The target was a winged helix-turn-helix transcriptional regulator from Elioraea.

Target sequence: MDVSTLDAQAEAAAALLKSLANPVRLKILCALVEGERSVGALAERAGVRETVVSQHLMRLRAEGLVKNRRVATTVYYAITEGPALGVLEALHEAFCRPEQAPRR

Starting nanobody binder, numbered sequentially along the chain: EVQLVESGGGQVETGGSLRLSCQASGSIDGIHLVAWFRQRPGKEREFVATIFIRSGRATYGSSVKGRFTISRDNAKSTVYLQMNSLKPEDTAVYYCYATTSYGTSWGQGTQVTVSS

Backbone model:
Amino acid sequence: MDVSTLDAQAEAAAALLKSLANPVRLKILCALVEGERSVGALAERAGVRETVVSQHLMRLRAEGLVKNRRVATTVYYAITEGPALGVLEALHEAFCRPEQAPRR
Amino acid sequence: EVQLVESGGGQVETGGSLRLSCQASGSIDGIHLVAWFRQRPGKEREFVATIFIRSGRATYGSSVKGRFTISRDNAKSTVYLQMNSLKPEDTAVYYCYATTSYGTSWGQGTQVTVSS
């Protein structure tokens, strides 16, 4: 692997981690690791208004971390298949299951 | 500190083509990706396309795949959206969007109108 390729991969990984460095986006992503959800369901789970969820979803969509599909009048989001999914699953396992919430 | 300026919008007949440009200025070395979103009348903004700046990888929304192409000219700090086989449903304000090491930026938008 040449140096320019390693640099590009490191920058992509850092960008992913920066996108995850937001509590609302983490709550959205944790919910989506468990399965596909509507914007309304994500808003309820994250404890914020739908407009806030939509703003975060636009960022995640542009970054390729989520995708959407329409069923009648409802739009559903899911995590995109790809190399980032393993990172998101690890975060979900460690921090997002109610029975496994971090102890101090 | 990244500014984005869109251009190339206008009116075109169904089946026609347009090429949008998004020129970035300011601290552009930290841009990770550039994307296009659009807002159709009475609708929320929707994803159109992304190009990742370092790899050149591109992704597309399902409604535009096969008709639109996103590309970059690094020397001009410009990203293009080539829009072919345009339909009335493509009528929207098109917004350029970028992510950087420090946050996100939006352009002001450019109107595209596709007449029947």
């Amino acid at each position: 692997m040449d140096v320019s390729t390693l640099d590009a991969q490191a920058e992509a990984a850092a960008a992913l981690l920066k996108s995850l460095a937001n509590p609302v986006r983490l709550k959205i992503l944790c919910a989506l690791v468990e399965g596909e959800r509507s914007v309304g369901a994500l808003a309820e789970r994250a404890g914020v208004r739908e407009t806030v969820v939509s703003q975060h979803l636009m960022r995640l969509r542009a970054e390729g971390l989520v995708k959407n599909r329409r069923v009648a009048t409802t739009v559903y989001y899911a995590i995109t298949e790809g190399p980032a999914l393993g990172v998101l699953e690890a975060l979900h396992e460690a921090f997002c299951r109610p029975e496994q919430a971090p102890r101090r | 500190e990244v500014q984005l300026v869109e251009s190339g919008g206008g009116q075109v007949e169904t089946g026609g083509s347009l090429r949008l440009s998004c020129q970035a200025s300011g601290s552009i070395d930290g841009i990770h990706l550039v994307a296009w979103f659009r807002q159709r009348p009475g609708k929320e903004r929707e994803f159109v396309a992304t190009i990742f700046i370092r790899s050149g990888r591109a992704t597309y929304g399902s409604s535009v795949k096969g008709r639109f192409t996103i590309s970059r000219d690094n020397a001009k700090s410009t990203v293009y959206l080539q829009m072919n086989s345009l339909k009335p449903e493509d009528t929207a304000v098109y917004y350029c969007y970028a992510t950087t090491s420090y946050g996100t930026s939006w352009g002001q938008g450019t109107q595209v109108t596709v007449s029947s």

All structures and binding effects described here were predicted by computation, not measured in a laboratory.

## Round 1

The binder received Leu33Ile/Thr50Lys/Arg54Leu/Thr104Ile. Leu33 had packed against target Ala62 and Glu63, Thr50 had hydrogen-bonded to the target Ala62 backbone, Arg54 had formed a salt bridge with target Glu11, and Thr104 had rested on target Arg59. The predicted affinity trailed that of the starting design, which was kept. The variant could not be placed reliably, and no single mutation could be blamed.

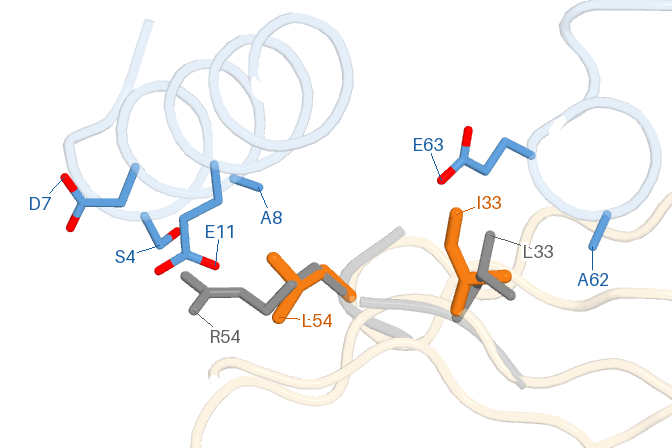
Leu33Ile and Arg54Leu, overlaid on the earlier pose near target Glu11, Ala62 and Glu63, with old side chains gray, new ones orange and target residues blue. Here and below, any dashes link polar atoms that lie close in one sampled model; the text follows the consensus of the predictions, so the two can differ.

## Round 2

Thr50Trp replaced only the CDR2 hydroxyl-bearing residue bonded to target Ala62. Carrying it, the binder formed a far weaker predicted interaction, with no dependable pose. The bulky indole probably could not fit so close to the target backbone.

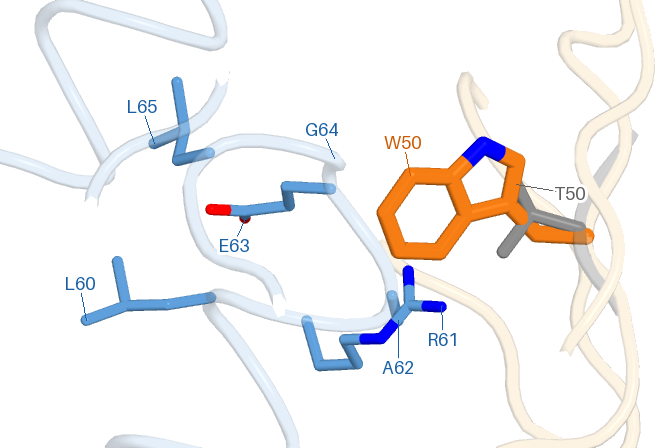
Thr50Trp, overlaid on the earlier pose beside target Arg61 to Gly64.

## Round 3

Arg54Tyr removed the CDR2 salt bridge to target Glu11. The predicted binding verdict was an improvement, and this became the best design so far. Tyr54 lay against target Asp7, Ala8 and Glu11, with a backbone hydrogen bond to Glu11. Exposed salt bridges often contribute little, and this one appeared dispensable.

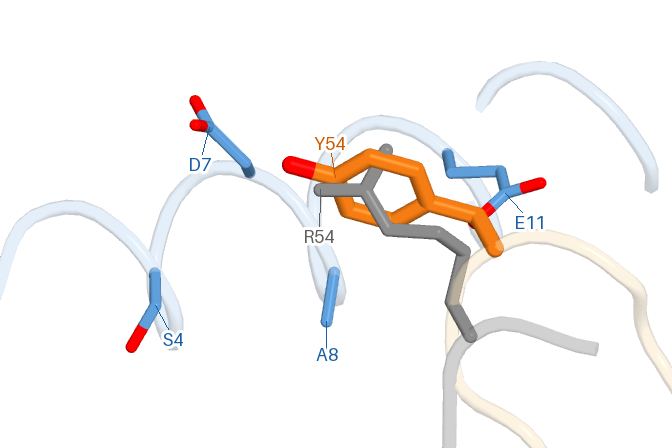
Arg54Tyr with target Asp7, Ala8 and Glu11.

## Round 4

Tyr54Ser took away the ring lying on target Asp7, Ala8 and Glu11. Under this variant, the modelled interaction was favoured, and Ser54 was carried forward. It only grazed target Glu11, so the contacts did not explain the gain.

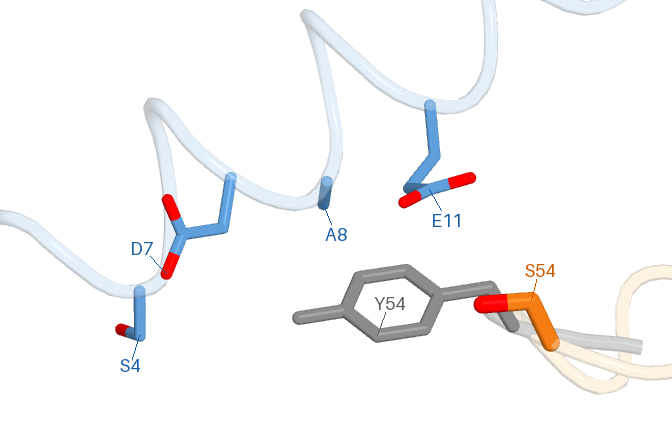
Tyr54Ser with target Asp7, Ala8 and Glu11.

## Round 5

Thr99Val/Thr104Val changed CDR3, where both threonines now just brushed target Arg59, and Thr99 also target Glu63. On this prediction, the pair made binding stronger, and both were kept. Each valine packed against target Arg59. Swapping hydroxyl for methyl plausibly suited the arginine's nonpolar stem, though neither mutation was tested alone.

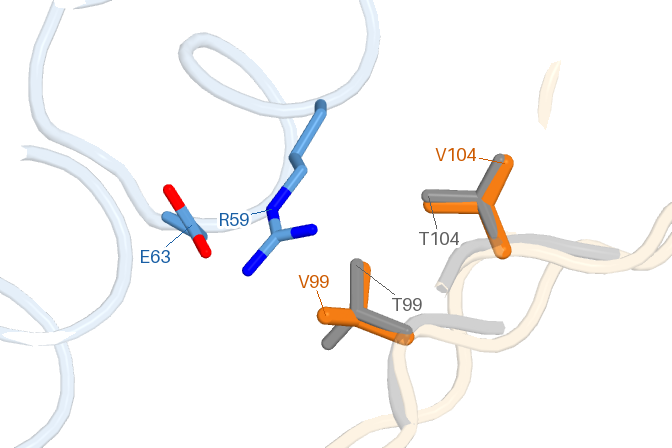
Thr99Val/Thr104Val with target Arg59 and Glu63.

## Round 6

Thr50Leu/Phe52Trp enlarged the residue bonded to target Ala62 and the ring packed against target Glu63. The predicted affinity fell far below that of the best design so far. No reliable complex emerged, perhaps because of crowding at either site.

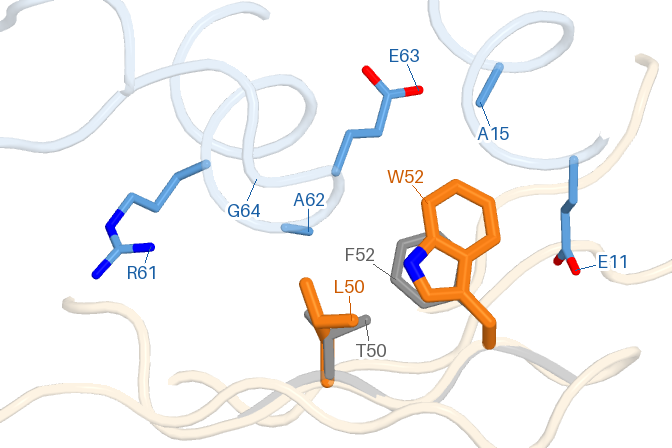
Thr50Leu/Phe52Trp, overlaid on the earlier pose near target Ala15, Ala62 and Glu63.

## Round 7

In His32Gln/Thr50Ser/Ala58Thr/Tyr102Asp, His32 had packed against target Lys18 and Thr50 had bonded to target Ala62, while binder Ala58 and Tyr102 had no lasting contact. Carrying these mutations, the binder formed a stronger predicted interaction and became the best design so far.

Ser50 preserved the hydrogen bond and packing, Gln32 lightly touched target Glu11 and Lys18, and Thr58 and Asp102 still made no stable contact. Elsewhere, binder Phe52 gained packing on target Ala15, and binder Ser55 gained backbone and side-chain hydrogen bonds to target Glu11. CDR2 may have settled more snugly, but no one mutation could be credited.

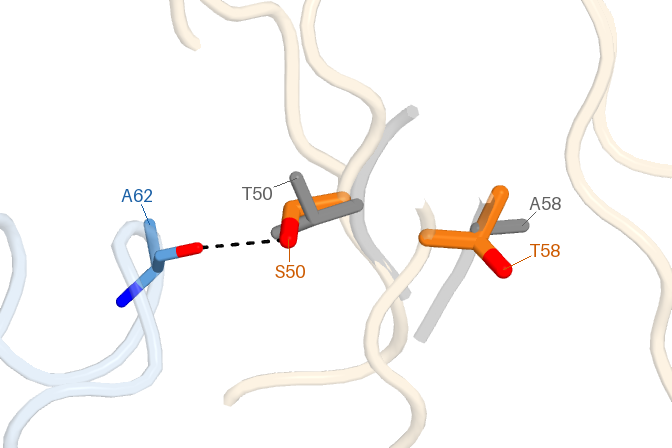
Thr50Ser and Ala58Thr with target Ala62.

## Round 8

Ser50Arg/Ser54Lys put long, positive side chains where serines had bonded to target Ala62 and grazed target Glu11. The computed binding verdict was much worse, and the pose was uncertain. Despite the nearby target glutamates, arginine was probably too large for position 50, although Lys54 may have contributed.

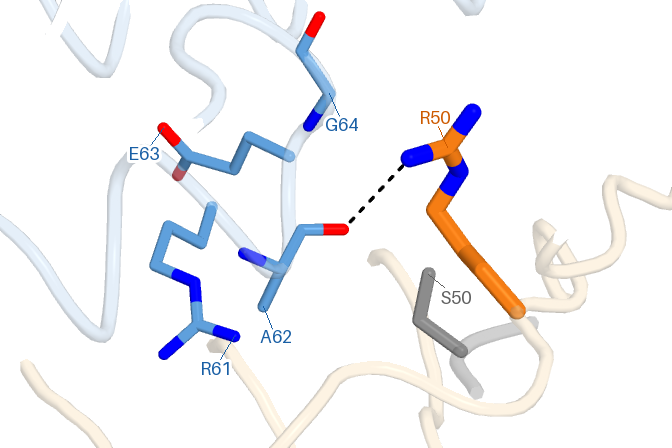
Ser50Arg beside target Arg61 to Gly64.

## Round 9

Tyr97Asp replaced a CDR3 residue that packed on target Arg59 and Ala62 and hydrogen-bonded to the Arg59 backbone. Under this variant, the modelled interaction was strongly disfavoured, with no credible pose. Aspartate might seem a natural partner for arginine, but it probably lacked the tyrosine's reach and packing surface.

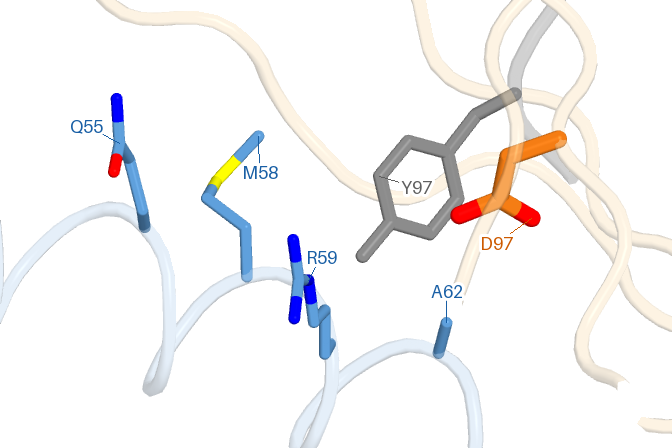
Tyr97Asp with target Met58, Arg59 and Ala62.

## Round 10

Ser55Arg altered the CDR2 residue hydrogen-bonded to target Glu11. On this prediction, it made binding weaker. Arg55 formed a salt bridge with target Asp7 instead, which apparently did not repay the loss of the close Glu11 contact.

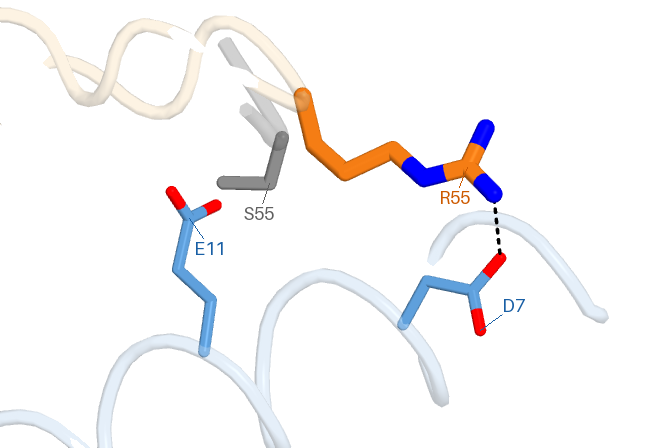
Ser55Arg with target Asp7 and Glu11.

## Round 11

Phe52Met replaced the ring resting on target Glu11 and Ala15. The predicted affinity trailed that of the best design so far. Met52 scarcely reached target Ala15, and binder Ser55 lost its hydrogen bonds to target Glu11. The rigid ring may therefore have both packed and held CDR2 in position.

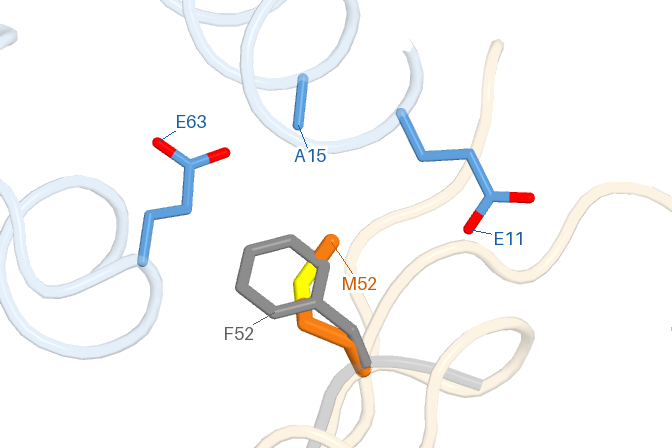
Phe52Met with target Glu11, Ala15 and Glu63.

## Round 12

Ser54Tyr/Arg57Ser changed residues with only marginal contacts, Ser54 to target Glu11 and Arg57 to target Ala12 and Glu63. Carrying the pair, the binder roughly matched the best design so far in predicted binding, and neither mutation was kept. Tyr54 packed on target Asp7 and made a backbone hydrogen bond to target Glu11, while Ser57 had no lasting contact. Again, extra contact at position 54 brought no evident benefit, though opposing effects could have cancelled.

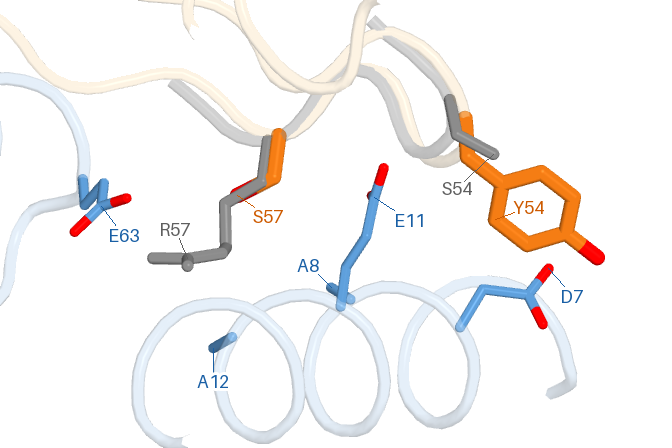
Ser54Tyr/Arg57Ser with target Asp7, Glu11, Ala12 and Glu63.

## Round 13

Ala35Met/Phe52Tyr/Ser54Asn/Tyr97Met altered light contacts with target Ala62 and Glu11 (Ala35 and Ser54), along with the rings on target Glu11 and Ala15 (Phe52) and target Arg59 and Ala62 (Tyr97). The predicted binding verdict was far worse, with no trustworthy placement. Losing Tyr97 was a plausible cause, given round 9, but was not isolated.

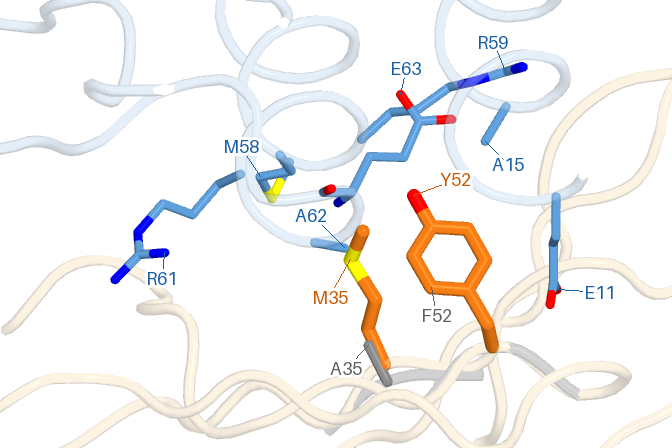
Phe52Tyr and Ala35Met, overlaid on the earlier pose near target Glu11, Ala15 and Ala62.

## Round 14

In Leu33Phe/Ala35Leu/Val99Ala/Gly103Asp, Leu33 had packed on target Ala62 and Glu63 and Val99 on target Arg59, while Ala35 and Gly103 had skimmed target Ala62 and Arg59, respectively. Under this variant, the modelled interaction was heavily disfavoured, and the pose was unresolved. Crowding near target Ala62 or lost packing on target Arg59 could have been responsible.

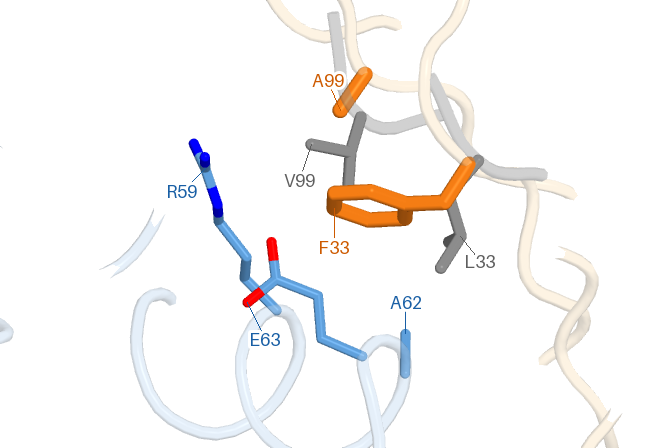
Leu33Phe and Val99Ala, overlaid on the earlier pose near target Arg59, Ala62 and Glu63.

## Round 15

Leu33Phe/Ser50Arg/Phe52Leu/Ser54Met changed the contacts of Leu33 and Ser50 around target Ala62, and those of Phe52 and Ser54 around target Glu11. On this prediction, the set made binding far weaker, leaving no convincing pose. As in round 8, Arg50 was a suspect, though Phe33 and the lost Phe52 ring were too.

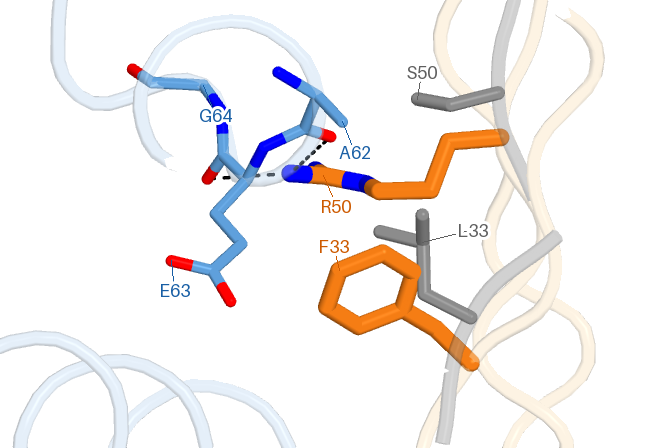
Ser50Arg and Leu33Phe with target Ala62, Glu63 and Gly64.

## Round 16

Ser55Ala removed the hydroxyl bonded to target Glu11. The predicted affinity about equalled that of the best design so far, which stayed in place. Ala55 kept the backbone hydrogen bond and packed on target Ala8 and Glu11, while binder Phe52 gained contact with target Glu63. Small size seemed to matter more here than the hydroxyl.

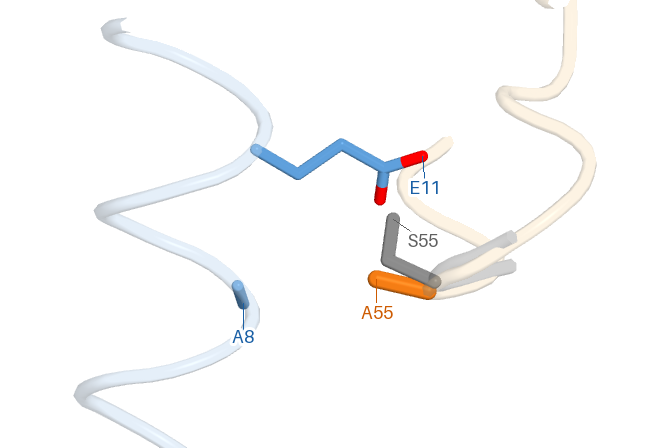
Ser55Ala with target Ala8 and Glu11.

## Round 17

Ser50Val/Ser55Tyr replaced the serines bonded to target Ala62 and Glu11. Carrying both, the binder formed a far weaker predicted interaction and could not be positioned with confidence. Valine resembles the tolerated threonine in size but lacks a hydroxyl, and tyrosine may have crowded position 55; either could explain the loss.

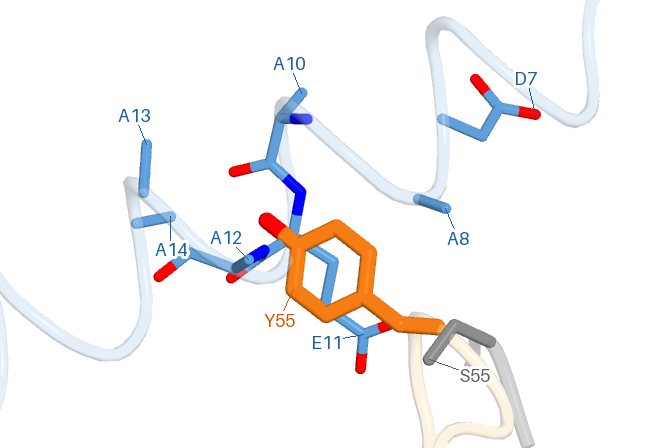
Ser55Tyr, overlaid on the earlier pose near target Asp7, Ala8 and Glu11.

## Round 18

Thr59Phe enlarged a CDR2 residue that had brushed target Arg61 and Gly64. The computed binding verdict was essentially steady, and the mutation was not kept. Phe59 packed on target Glu63 and Gly64, and binder Phe52 also reached target Glu63. The site apparently had room for a ring but little to gain from one.

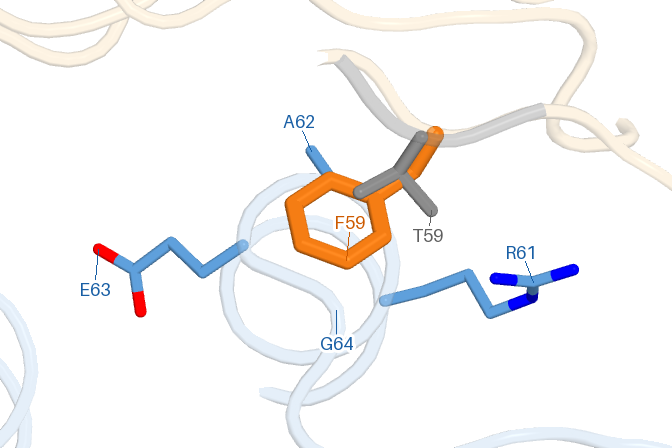
Thr59Phe beside target Arg61 to Gly64.

## Round 19

Ser50Leu, on its own, replaced the hydrogen-bond partner of target Ala62. Under this variant, the modelled interaction was strongly disfavoured, and no reliable pose was found. Leucine added bulk and removed the hydroxyl, and this loss suggested it could have accounted for round 6 by itself.

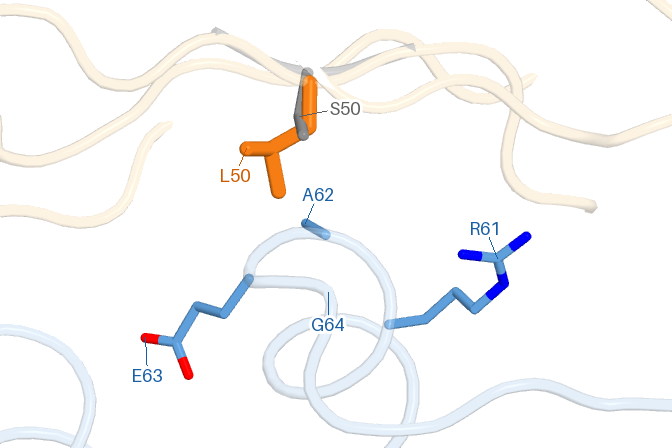
Ser50Leu, overlaid on the earlier pose beside target Arg61 to Gly64.

## The best design and the target's preferences

The best design overall came from round 7 and carried His32Gln/Thr50Ser/Arg54Ser/Ala58Thr/Thr99Val/Tyr102Asp/Thr104Val. Its predicted binding was far better than that of the start, and its interface was modelled with confidence.

Final sequence: EVQLVESGGGQVETGGSLRLSCQASGSIDGIQLVAWFRQRPGKEREFVASIFISSGRTTYGSSVKGRFTISRDNAKSTVYLQMNSLKPEDTAVYYCYAVTSDGVSWGQGTQVTVSS

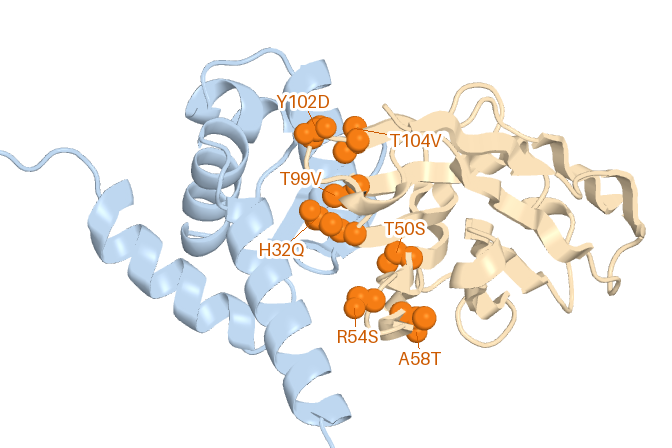
The whole final complex, with the target pale blue, the binder pale orange and side chains that differ from the start as orange spheres.

The predictions favoured nonpolar and aromatic packing on the target helix running from Met58 to Glu63. Binder Leu33 and the unmutated framework residues Phe37, Phe47 and Trp106 supplied much of it. Tyr97 packed there and bonded to the target Arg59 backbone, and valines at binder positions 99 and 104 were favoured as a pair. Binder position 50 appeared to need a small hydroxyl-bearing residue, serine or threonine, facing the target Ala62 backbone.

Against the target helix bearing Glu11 and Ala15, the predictions favoured phenylalanine at binder position 52, serine or alanine at 55, and serine at 54, where tyrosine was also tolerated. They argued against bulk at position 50, giving up the rings at 52 or 97, and placing arginine at 54 or 55 merely to pair with the target's acidic residues.